# A helical minibinder on dCTP deaminase, swap by swap

The surface this binder covers on the dUMP-forming dCTP deaminase of Methanopyrus kandleri is built mostly from strands and loops. The strands mix valine and leucine with histidine, glutamine and glutamate, while the loops present proline and aromatic rings.

The target sequence is: MTVLSDRDIKRALEEGDIVVKPLEEEYLEEALGPASLDLRLGNEFVVFKTLHKPCIDPTVDAGENTERIVIDEDEEFVINPGELVLAVTHEWIEINAPDITGVLHGRSSLGRLGIQAHVEAGYVDPGWRGRLTLELVNFNPMPVKLRPGMRVVQIVFHRLSSPAERTYAESSGKYHGDERPSPSKMHLDFCRG

The starting binder has 63 residues and meets this surface with two helices: SMNLSPEEVRRGLERALVLLQMLLARLEDDARRGEGGPPEYVAEEIRHTRAAIARVRERLAAM

All structures and outcomes described here are computed, and none has been measured in an experiment. Each round makes one or more swaps in the template, meaning the best design so far.

## Round 1: A52W

Binder Ala52, in helix 2, rests against target Phe139. What happens when its methyl group becomes a tryptophan side chain?

Predicted affinity is far lower, and the swap is dropped. The binder can no longer be placed reliably, so there are no new contacts to read. The space against Phe139 probably cannot hold so large a ring.

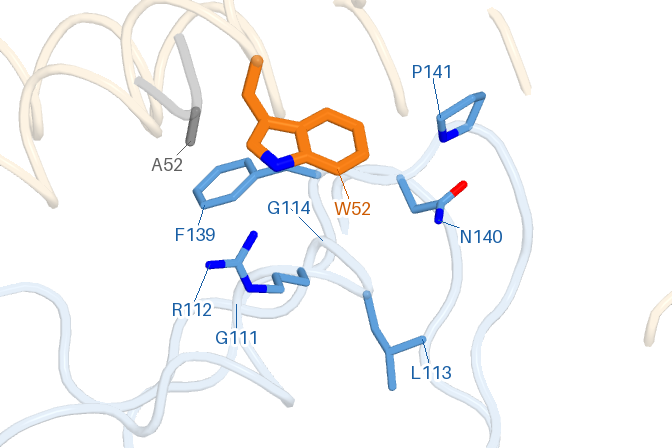
A52W is shown with the old side chain in gray, the new one in orange and target residues, including Phe139 and Pro141, in blue. Throughout, dashed lines are the polar contacts of just the one model drawn; the text goes by what most predictions agree on, which may be fewer bonds.

## Round 2: L19Y/E45Q

Binder Leu19, in helix 1, sits among target Leu84, Val137, Met186 and Phe190, while binder Glu45, in helix 2, hydrogen-bonds to target His118. How do tyrosine and glutamine fare in their places?

The pair is strongly disfavored by the calculation and is discarded. No dependable binding arrangement emerges. Tyrosine may crowd the nonpolar cluster, but this round cannot separate the two swaps.

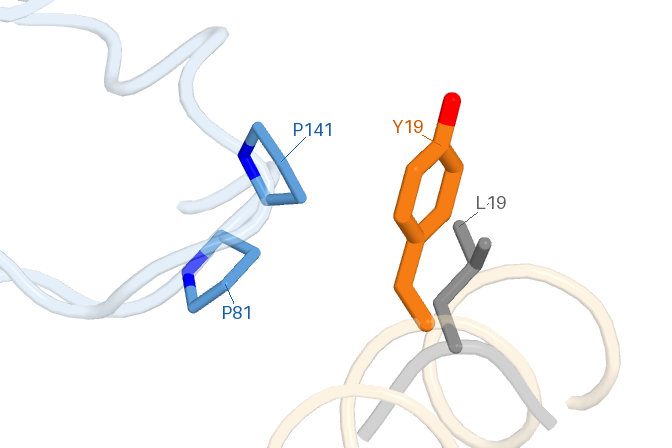
L19Y is shown near target Pro81 and Pro141, with the old binder laid onto the new pose.

## Round 3: Y41Q/E44T

Early in helix 2, binder Tyr41 lies against target Val103 and His105, and binder Glu44 hydrogen-bonds to that histidine. What follows from putting glutamine and threonine here?

The design is predicted to bind far more weakly, so the template stands. Its position on the target becomes uncertain. Losing the aromatic surface, the glutamate's reach, or both could be responsible.

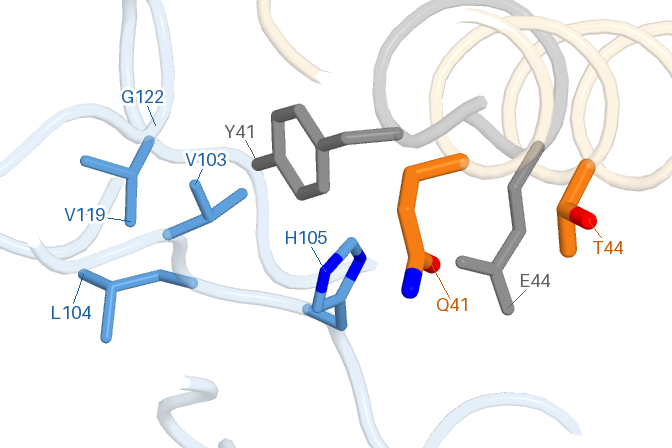
Y41Q/E44T is shown with target Val103, Leu104 and His105.

## Round 4: P38N/R59Y

Binder Pro38, in the loop between the helices, touches target Val103 and Tyr123. Binder Arg59, late in helix 2, meets target Pro141. What do asparagine and tyrosine do at these distant sites?

Together they are predicted to improve binding, and both enter the template. Asn38 only grazes Val103, while Tyr59 keeps the contact with Pro141. Aromatic rings often pair well with proline, and asparagine may relax the loop, but neither swap can be credited alone.

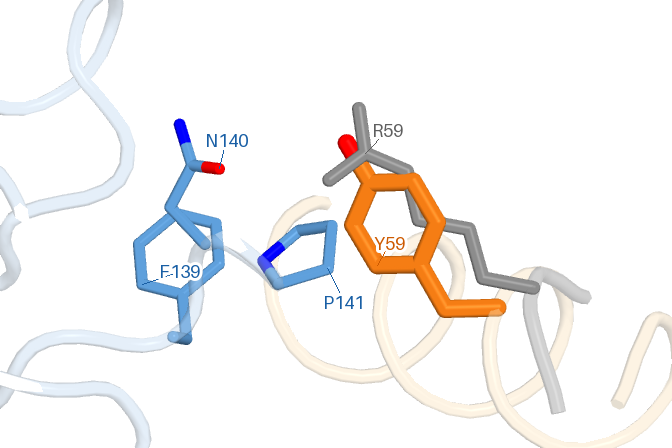
R59Y is shown beside target Phe139, Asn140 and Pro141.

## Round 5: M22D

Binder Met22, in helix 1, contacts target Met186, Asp189 and Phe190. Does it matter if a short, charged aspartate takes over?

Predicted affinity is about the same, and the template keeps methionine. Asp22 finds no lasting partner, but binder loop residues Glu35 and Gly36 now engage target Tyr123. Either the methionine contributes little or new contacts offset its loss.

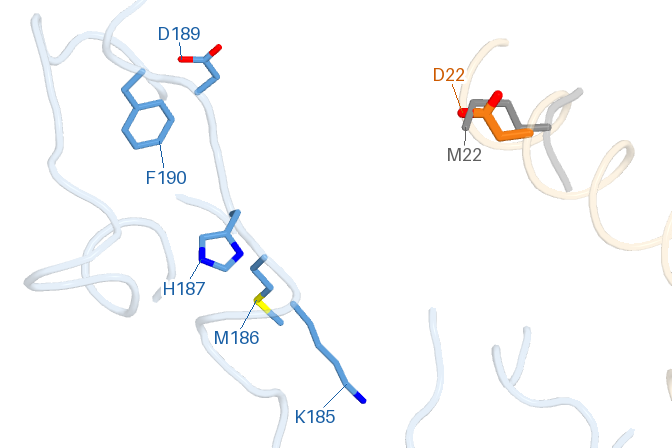
M22D is shown with target Met186, Asp189 and Phe190.

## Round 6: L4F

Binder Leu4, in the loop before helix 1, leans on target Pro81 and Pro143. How does phenylalanine compare?

It is probably disfavored by the calculation, and leucine stays. Phe4 touches target Asn80 in place of the prolines, and the backbone hydrogen bond between binder Gly12 and target Gly82 disappears. The ring may nudge the start of helix 1 out of position.

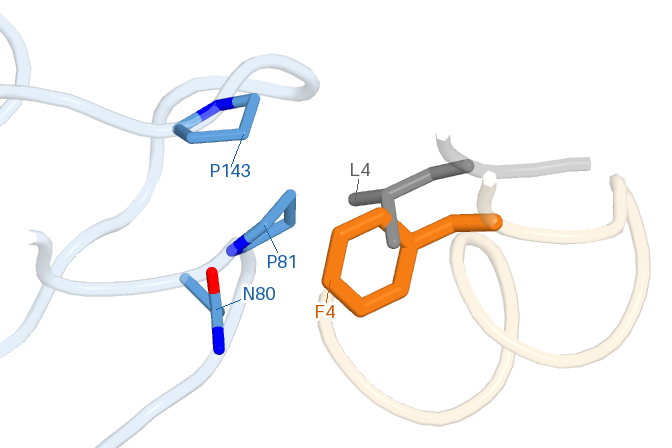
L4F is shown with target Asn80, Pro81 and Pro143.

## Round 7: M2F/V56I

Binder Met2, in the same loop, touches target Val78 and Pro143, and binder Val56, in helix 2, touches target Phe139. What if both become bulkier?

Predicted affinity is lower, and neither swap is kept. Phe2 moves to target Lys145, Ile56 stays on Phe139, and binder Gly12 again loses its backbone bond. The resemblance to round 6 suggests a disturbed amino terminus, though isoleucine may also contribute.

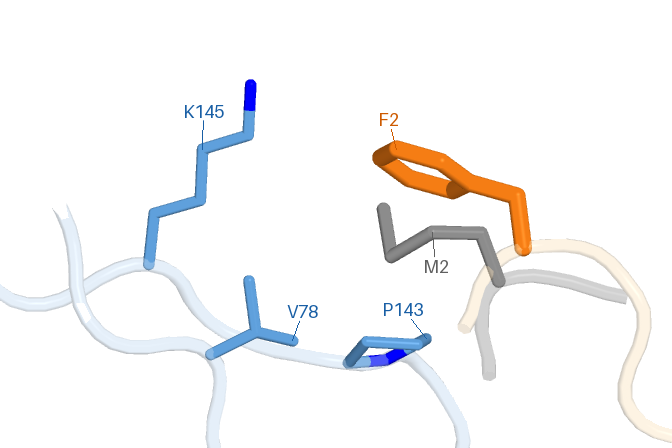
M2F is shown with target Val78, Pro143 and Lys145.

## Round 8: E45V

Binder Glu45 bonds to target His118 in the starting model but only brushes target Gly106 in the current template. What does a nonpolar valine change?

The calculation has no clear preference, so glutamate remains. Val45 settles against His118, suggesting that nonpolar contact can substitute here and that the charge is dispensable.

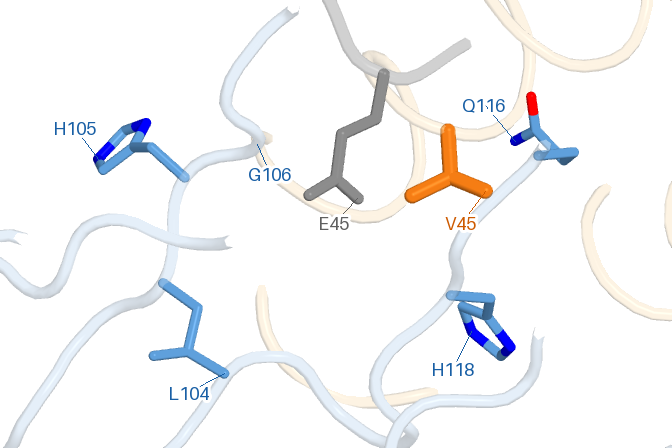
E45V is shown with target Gly106, Gln116 and His118.

## Round 9: R55Q

Binder Arg55, in helix 2, lies against target Phe139. What comes of swapping it for a shorter, neutral glutamine?

The design is predicted to bind more tightly and becomes the template. Gln55 still lies against Phe139, so the contacts do not explain the gain. Perhaps glutamine provides similar cover without holding a positive charge at the interface.

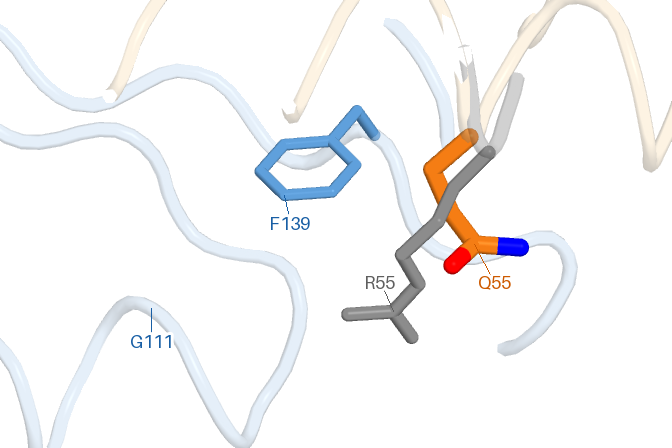
R55Q is shown with target Gly111 and Phe139.

## Round 10: H48E

Binder His48, in helix 2, makes only glancing contact with target Arg107 and Gln116. How does glutamate fare there?

This swap is favored by the calculation and is carried forward. Glu48 merely skims Gln116, and no salt bridge appears. Longer-range attraction to Arg107 is a plausible reason, although the contacts do not establish it.

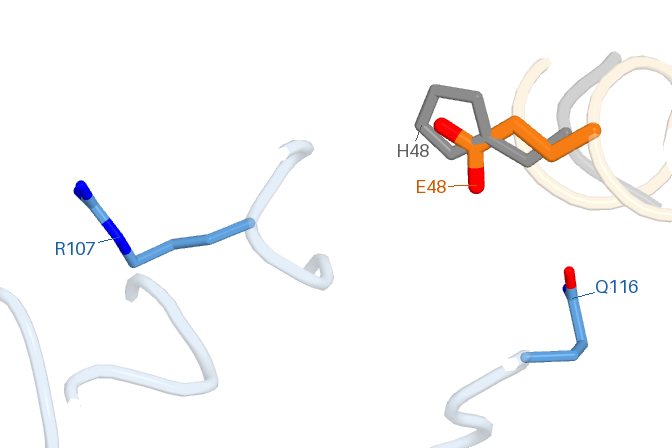
H48E is shown with target Arg107 and Gln116.

## Round 11: V9R

Binder Val9, early in helix 1, sits on target Pro141. What happens with a long, charged arginine?

The swap is predicted to impair binding, and valine is retained. Arg9 reaches target Met142 instead, and binder Leu19 loses contact with target Leu84. A compact nonpolar group seems to suit the proline ring better.

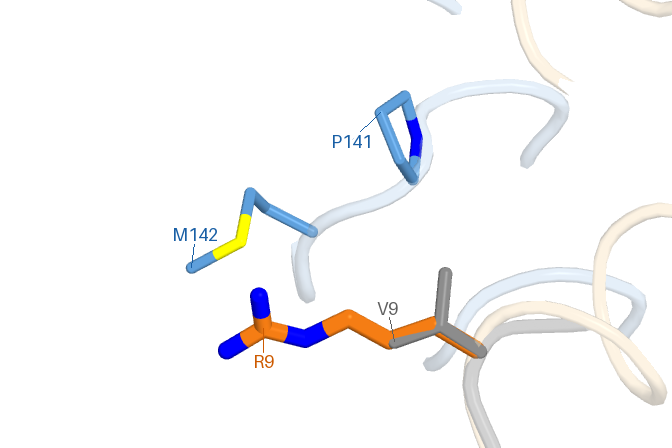
V9R is shown with target Pro141 and Met142.

## Round 12: T49D

Binder Thr49, in helix 2, hydrogen-bonds to target Gln116. What is the effect of aspartate in this position?

Predicted affinity is far lower, so threonine stays. Asp49 still bonds to Gln116, but binder Leu23 leaves target His118, and binder Asn38 loses target Val103 and Tyr123. Partly burying a charge may cost much more than the surviving hydrogen bond repays.

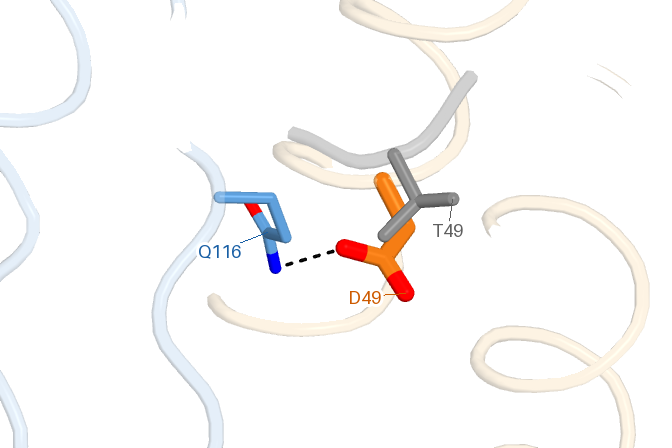
T49D is shown with target Gln116.

## Round 13: L23Y/Y59W

Binder Leu23, in helix 1, contacts target His118, and binder Tyr59 contacts target Pro141. How does the interface respond when both grow?

The design is predicted to bind much more weakly and is set aside. Tyr23 adds target Gln116, and Trp59 adds target Phe139 and Asn140, yet the binder shifts and loses contacts from helix 1 to target Gly82, Leu84 and Phe190. Either ring, or both, may lever it out of place.

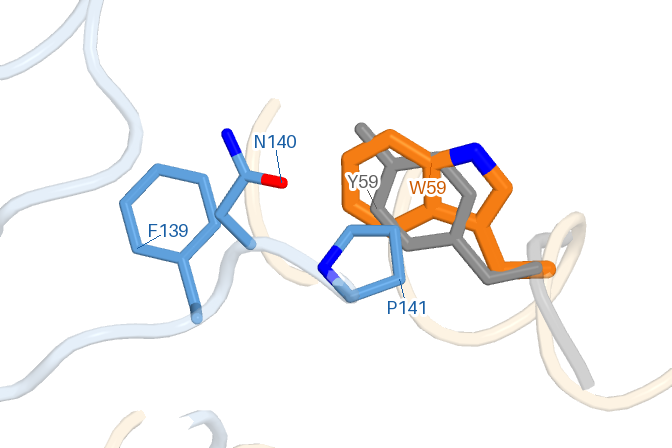
Y59W is shown with target Phe139, Asn140 and Pro141.

## Round 14: Y59I

The template's Tyr59 still rests on target Pro141. What if isoleucine replaces the ring?

Predicted affinity is essentially unchanged, and tyrosine is kept. Ile59 covers the same proline, which suggests that this position needs nonpolar surface more than aromaticity.

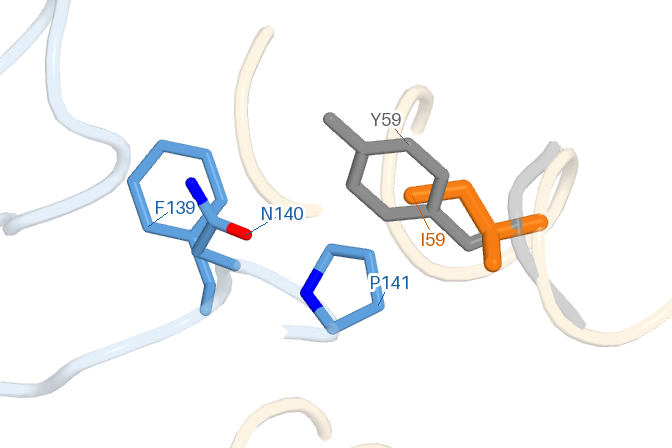
Y59I is shown with target Phe139, Asn140 and Pro141.

## What this target wants from a binder

The best design overall carries P38N/H48E/R55Q/R59Y: SMNLSPEEVRRGLERALVLLQMLLARLEDDARRGEGGNPEYVAEEIRETRAAIAQVREYLAAM

Its predicted affinity is far higher than that of the starting binder, and its interface is modelled with confidence.

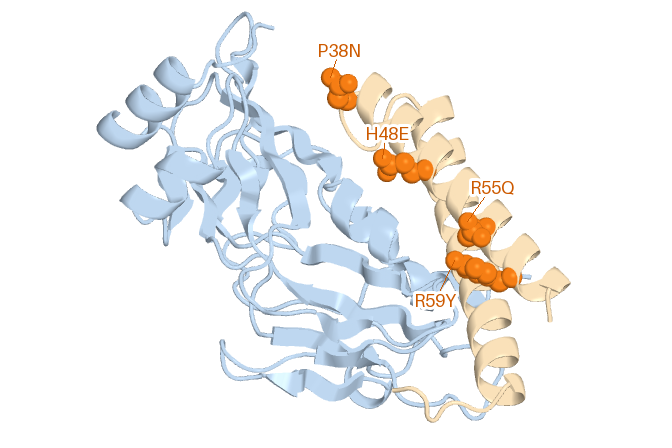
The final complex is shown with the target in pale blue, the binder in pale orange and the side chains of P38N/H48E/R55Q/R59Y as orange spheres.

The predictions favor close-fitting, mostly nonpolar cover for target Phe139 and Pro141. Binder Ala16, Leu20, Ala52, Gln55 and Val56 surround the phenylalanine, with a small side chain preferred at 52 and glutamine over arginine at 55. Binder Val9, Leu13 and Tyr59 cover the proline, and isoleucine serves about equally at 59. The best model also keeps binder Leu4 on target Pro81 and Pro143, and binder Leu19 on target Leu84 and Val137.

Across the more polar part of the site, the favored design sets a neutral Thr49 against target Gln116, Leu23 against target His118 and Tyr41 against target His105, although the latter two binder residues are tested only in paired swaps. Glutamate is preferred to histidine at binder position 48, while positions 22 and 45 tolerate quite different chemistry.

The calculations argue against arginine at binder position 9, aspartate at 49 and tryptophan at 52. Less directly, they disfavor larger aromatic side chains at 2, 4, 19 and 23, and changes that break the backbone bond between binder Gly12 and target Gly82.